The target is a head decoration protein from an unclassified Mesorhizobium.

Target sequence: MWTENVALVAHEGRHAAEFILSEGNGHISRDLGKAGATLAPGAVVKLSGNKLVSYDGTGTVAGIMMYDCVDDAIVTFIVRKAEVNGKLLTSTEQTSGEIDAGAIAGLLALGIAVR

Starting nanobody, numbered sequentially along the chain: QVQLQESGGGLVQAGGSLRLSCAASGNIDSIALTGWYRQAPGKERELVASITSKDLDGYADSVKGRFTISRDNAKNTVYLQMNSLKPEDTAVYYCAALSYDDLGTDVNKNPKFSYWGQGTQVTVSS

The predicted pose of the binder on its target:
Amino acid sequence: MWTENVALVAHEGRHAAEFILSEGNGHISRDLGKAGATLAPGAVVKLSGNKLVSYDGTGTVAGIMMYDCVDDAIVTFIVRKAEVNGKLLTSTEQTSGEIDAGAIAGLLALGIAVR
Amino acid sequence: QVQLQESGGGLVQAGGSLRLSCAASGNIDSIALTGWYRQAPGKERELVASITSKDLDGYADSVKGRFTISRDNAKNTVYLQMNSLKPEDTAVYYCAALSYDDLGTDVNKNPKFSYWGQGTQVTVSS
């Protein structure tokens, strides 16, 4: 019997962090960044200067966006120690609804496992 | 525990400048984000500017280009430099801090600031 759950059902905002399968204790997987574009949950990002933009196959992956945001917003994002559902991620270099190998490799380098 | 103490408020004519200070003490290593909020009489408290522990800054549209937030790590102090002040900037200004424990929520939409100063009055006369 599923007994979680009045609270889980009542807080159904799972779209924002739906891609997370597991993460380190105490939210150590998360950090703050500054958005350099309009971004959506699941976007794989890189730094352009000191701002987060969509990963485009170049540069170094910085993490994954958790929430909707606009340019210049201070945002929470996943930066380490997590397992994620690759089918819920996006990048500029997507093919057929899956993120590219460069994004996957970049996430692995951060300690983010893509399933 | 973190304690925050604001200073630097006062009366200033329109077009003038003030610099607010927020001195932090206690468990300051736990601070992920420091923000300045303001509240005018009869209005909701609004975020004016924020800065992360790594100097990433953000501003409300109403103050962009006029206000600058900065940190002095050696003094554990966050500053708000307010230039080109307008009567609409009149408010009590509050310093607030959000710890790394508060990153479980969307800090952009629903920040959970755990620590607040007592406020400092800024009055801008025309």

Every structure and binding outcome described here was predicted by computation rather than measured.

The first variant was L33I/G104A. The binder's L33, in CDR1, grazed target L32 and I74, while G104, in CDR3, made a backbone hydrogen bond to target R30. For this pair, the model expected binding to fall sharply from the start. No reliable binding position emerged. Alanine may have restricted a backbone shape that glycine allowed, though either substitution could have been responsible.

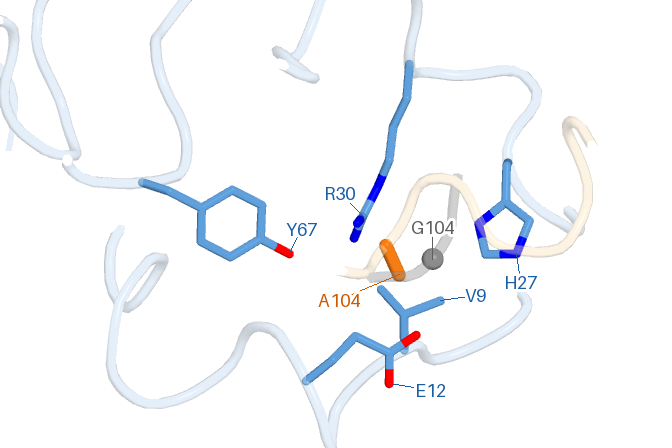
G104A near target H27, R30 and Y67, with the old side chain gray, the new one orange and target residues blue. Dashes in these pictures mark polar contacts in a single prediction; the text goes by what most predictions agree on, which may be fewer bonds.

In L56H/Y100F/V107Y, the original L56 of CDR2 lay against target G33, K34 and N50. In CDR3, Y100 brushed target D31, and V107 rested on target L32 and V75. With these substitutions applied, predicted binding went far down. The binder could not be placed with confidence, perhaps because bulkier, more polar rings fitted poorly where leucine and valine had sat.

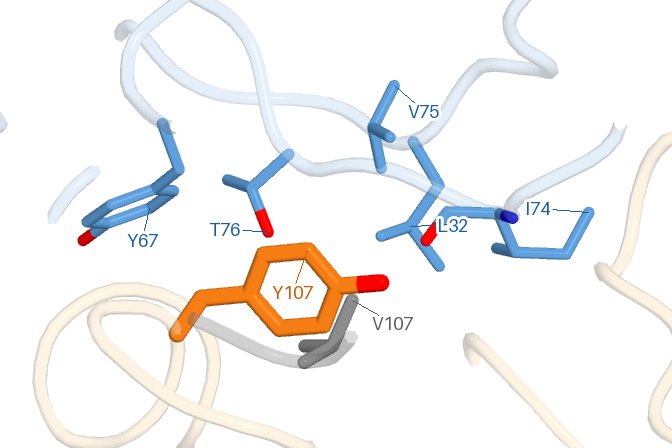
V107Y, overlaid on the earlier pose, beside target L32, Y67 and V75.

Next, L33F/D106P was examined, replacing the leucine near target L32 and I74 and a CDR3 aspartate that leaned on target Y67. Modelled binding was greatly diminished. The complex was too uncertain to read, but phenylalanine could have crowded the site, or proline could have distorted the loop.

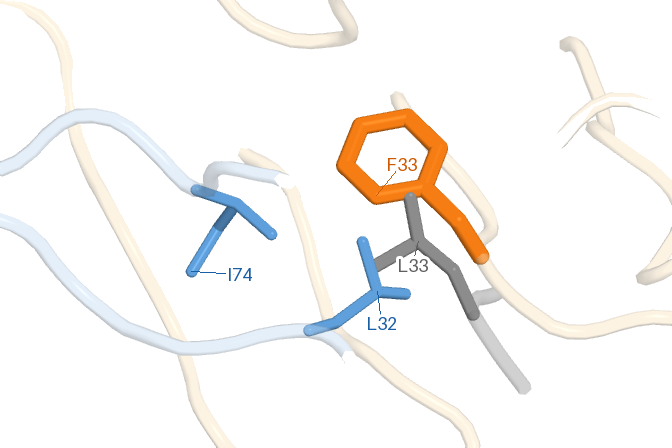
L33F beside target L32 and I74.

L56S/L103R/V107S revisited L56 and V107 and also replaced CDR3's L103, which lay along target R30, D31 and L32 and made a backbone hydrogen bond to R30. Introduced into the binder, the trio was a major predicted setback. No dependable pose remained, plausibly because three nonpolar packing residues had become polar at once.

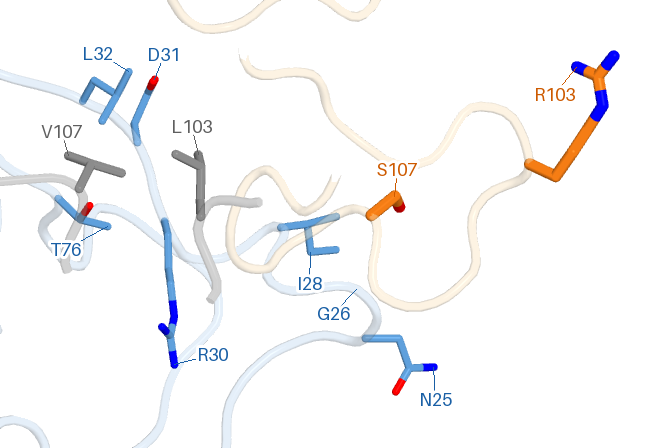
L103R and V107S, overlaid on the earlier pose, near target R30, D31, L32 and T76.

In A32Y/D57V, the binder's A32, in CDR1, had only skimmed target L32, whereas D57, in CDR2, had held target K34 by a salt bridge and a backbone hydrogen bond. The pair severely compromised predicted affinity and left the docking uncertain. Valine cannot form a salt bridge, which offers one explanation, although the large tyrosine may also have contributed.

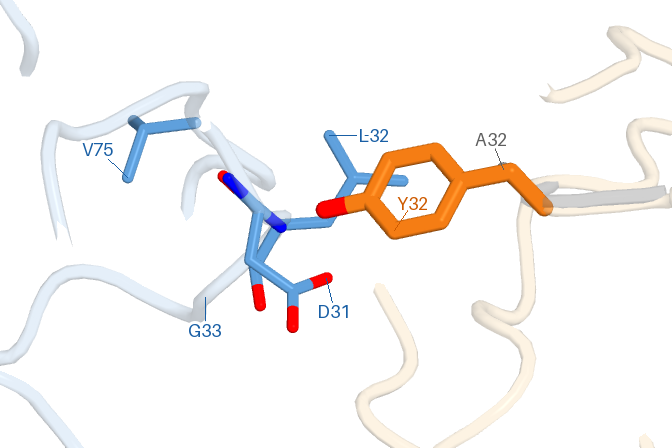
A32Y, overlaid on the earlier pose, beside target D31, L32 and G33.

A32F/T52K changed the same alanine along with CDR2's T52, which nestled against target L32 and I74. The model expected binding to fall steeply, and it found no convincing arrangement. A long, charged lysine was probably ill suited to those two hydrocarbon side chains, but its effect could not be separated from the phenylalanine's.

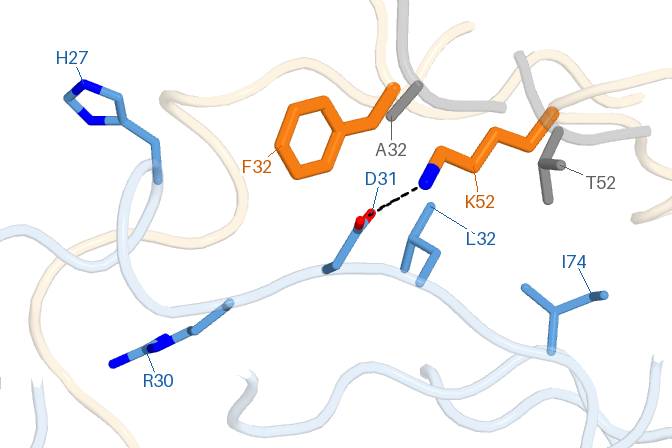
T52K and A32F with target D31, L32 and I74.

Y100I/D106M/K109R altered three CDR3 residues: Y100 at the edge of target D31, D106 against target Y67, and K109 just reaching target D68. When these were applied, computed binding went down. I100 grazed target H27, and M106 packed against target L32 and T76 with a backbone hydrogen bond to Y67, while R109 found no lasting partner. Elsewhere, L103 lost its hydrogen bond to target R30 and V107 its packing on target V75, which may have outweighed the gains.

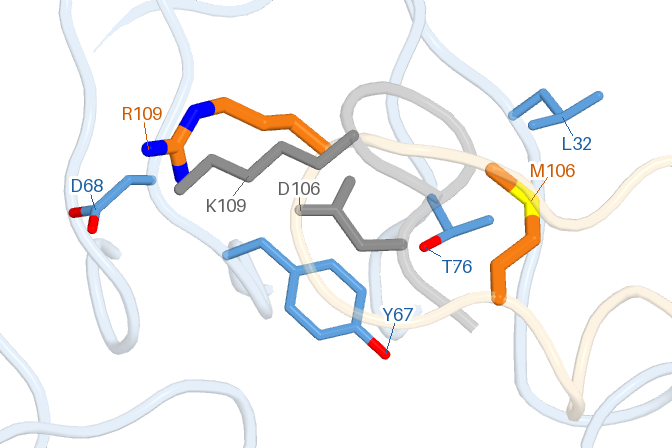
D106M and K109R with target L32, Y67, D68 and T76.

A32N/T105F/K109N was examined next. All three original residues made only glancing contacts: A32 with target L32, CDR3's T105 with target R30, Y67 and T76, and K109 with target D68. Predicted binding was essentially unaffected, and the starting sequence remained the working design. N32 settled against target L32, and F105 spread across target L32, Y67 and I74 through T76. N109 met target C69 and V75 and hydrogen-bonded to the backbone of I74. However, the binder shifted, costing L103 its hold on target R30 and D106 its packing on target Y67. Gains and losses apparently cancelled.

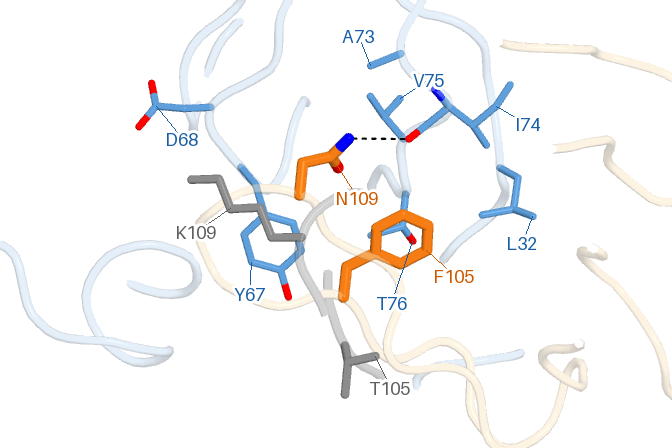
T105F and K109N among target L32, Y67, I74, V75 and T76.

G104D/N108S replaced the glycine whose backbone bonded to target R30 and a CDR3 asparagine that lightly touched target D68, A73 and I74. Introduced together, they were a predicted improvement, and this variant became the working design. D104 lay against target H27 without the R30 bond, and S108 still made only faint contacts. The unchanged K109 gained a salt bridge to target D68 and a hydrogen bond to its backbone, so the benefit may have come indirectly, through a better-seated loop.

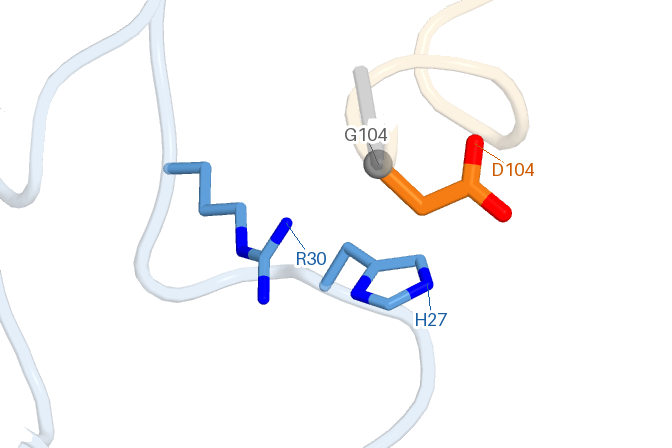
G104D beside target H27 and R30.

On that background came L33D/T52P/L56I. L33 now packed against target L32, T52 against target L32 and I74, and L56 against target G33, K34 and N50. The substitutions badly compromised modelled affinity, leaving no trustworthy pose. A charge beside a target leucine, a proline's backbone constraint and isoleucine's different branching were all possible causes.

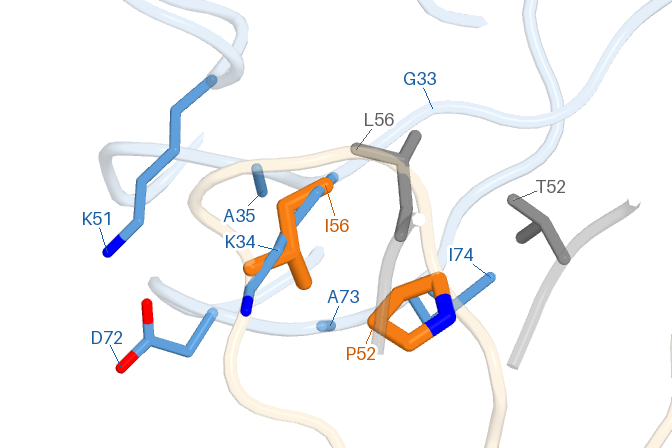
L56I and T52P, overlaid on the earlier pose, near target G33, K34 and I74.

T105P/V107L/K109Y returned to CDR3. In the working design, T105 made a backbone hydrogen bond to target T76, V107 sat against target L32, I74 and V75, and K109 paired with target D68. For this variant, the model expected binding to rise, and all three substitutions were carried forward. P105 rested on target M66, L107 on target L32, and Y109 across target V6, Y67, D68 and C69. D104 left target H27 and made a backbone hydrogen bond to T76. Broad aromatic packing and a stiffer loop may have more than repaid the lost salt bridge, though no substitution was tested alone.

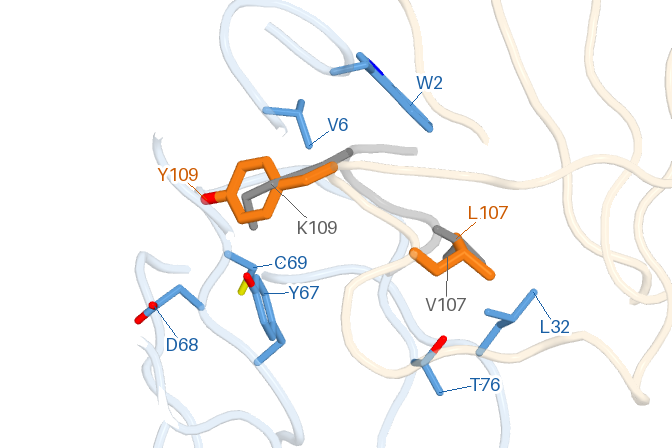
K109Y and V107L with target V6, L32, Y67, D68 and C69.

Y100R/D104G/N110D involved the tyrosine bordering target D31, the aspartate now bonded to target T76, and CDR3's N110, which had no regular partner. Applied to the working design, it sent predicted binding far down. R100 formed a salt bridge with target D31 and hydrogen bonds to the backbones of H27 and R30, but approached the target's similarly charged R80. G104 made only slight contacts, D110 lay on target Y67, and Y109 gained a backbone hydrogen bond there. The binder also moved, and L33, L56 and L103 lost packing on target L32, K34 and R30, respectively. The new polar bonds probably could not offset this displacement and repulsion.

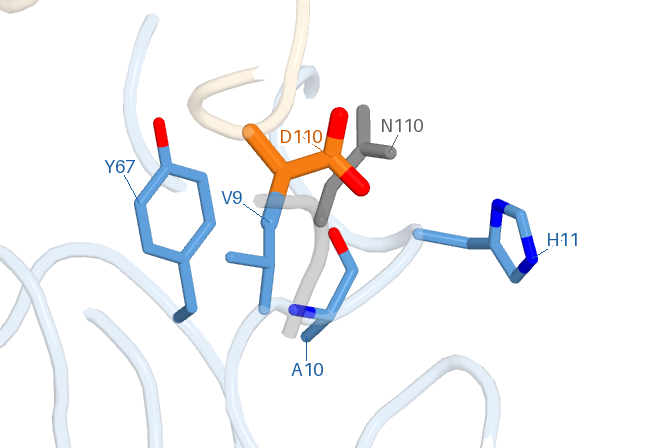
N110D near target H11 and Y67, with the old binder overlaid on the new pose.

L56F/L103V was then examined, changing the leucines that covered target G33, K34 and N50 and target R30 through L32, respectively. Computed binding was strongly diminished, with no credible docking. Both replacements were hydrophobic, suggesting that size and shape mattered at one or both sites.

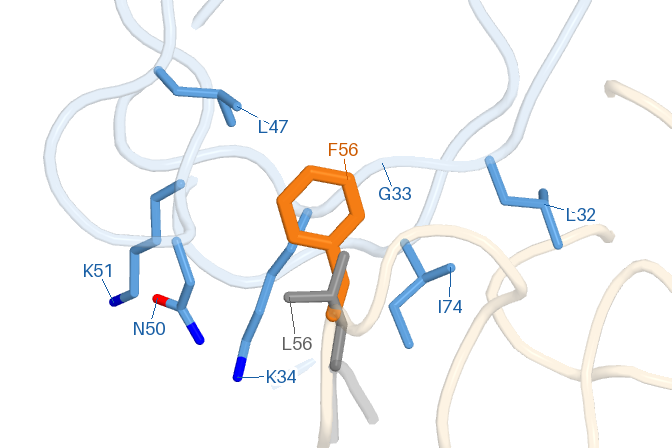
L56F beside target G33, K34 and N50.

T52L/P105D replaced the threonine against target L32 and I74 and the proline against target M66. Introduced into the working design, it was a large setback for predicted binding. The binder's placement became unreliable. Leucine may have been too big, or aspartate a poor neighbour for methionine.

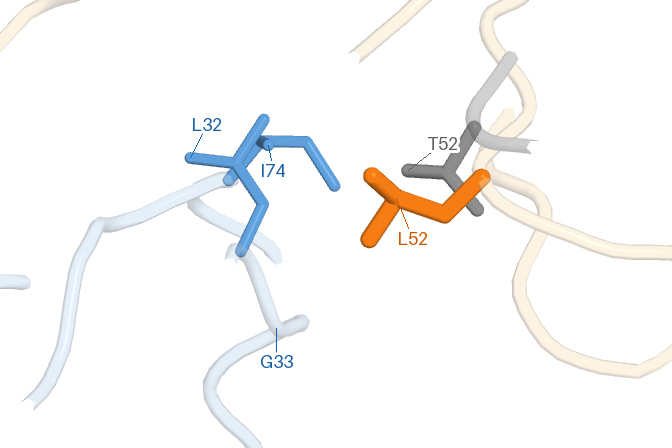
T52L beside target L32, G33 and I74.

In S108M/Y109F, the serine had loosely bordered target W2, D68, C69 and A73 through V75, and the tyrosine had covered target V6 and Y67 through C69. The pair heavily compromised expected affinity, and no well-defined complex resulted. Methionine might have overfilled its space, or the tyrosine hydroxyl might have mattered; the contacts could not settle this.

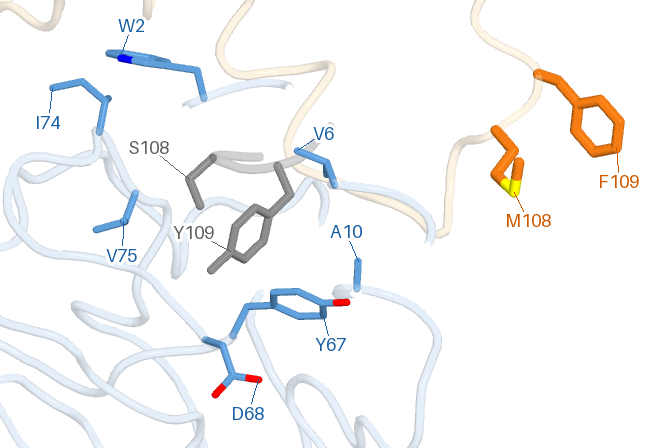
Y109F and S108M, overlaid on the earlier pose, near target W2, V6, Y67 and D68.

The best design overall was G104D/T105P/V107L/N108S/K109Y. It had a confidently modelled interface and was predicted to bind far better than the start.

Final sequence: QVQLQESGGGLVQAGGSLRLSCAASGNIDSIALTGWYRQAPGKERELVASITSKDLDGYADSVKGRFTISRDNAKNTVYLQMNSLKPEDTAVYYCAALSYDDLDPDLSYNPKFSYWGQGTQVTVSS

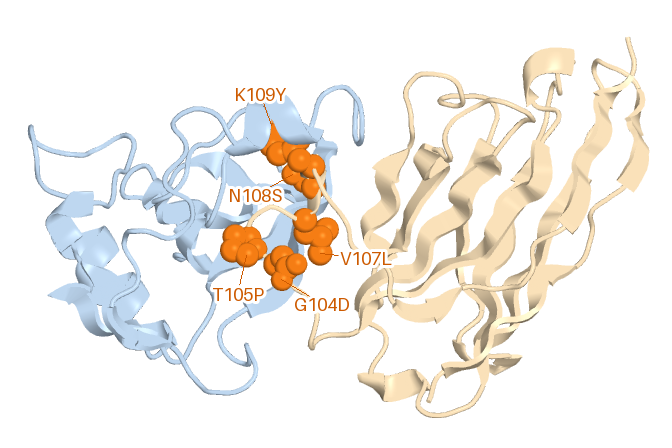
The final complex, with the target pale blue, the binder pale orange and side chains differing from the start as orange spheres.

The predictions favor a binder that keeps its grip on target R30 through K34. Target L32 is the hub, surrounded by modestly sized, uncharged binder side chains: L33, T52, L103 and L107. The binder's L56 covers target G33, K34 and N50, while its positive K54 and negative D57 pair with target D31 and K34. In CDR3, the favored combination has L103 and D104 making backbone hydrogen bonds to target R30 and T76, P105 against target M66, D106 against target Y67, a small S108, and Y109 spanning target V6 and Y67 through C69.

The predictions disfavor variants that put charge or aromatic bulk at binder positions 33, 52, 103 or 107, replace T52, L56 or D57, or gain contacts by dislodging established ones. Because substitutions always came in groups, these preferences apply most firmly to the combinations tried.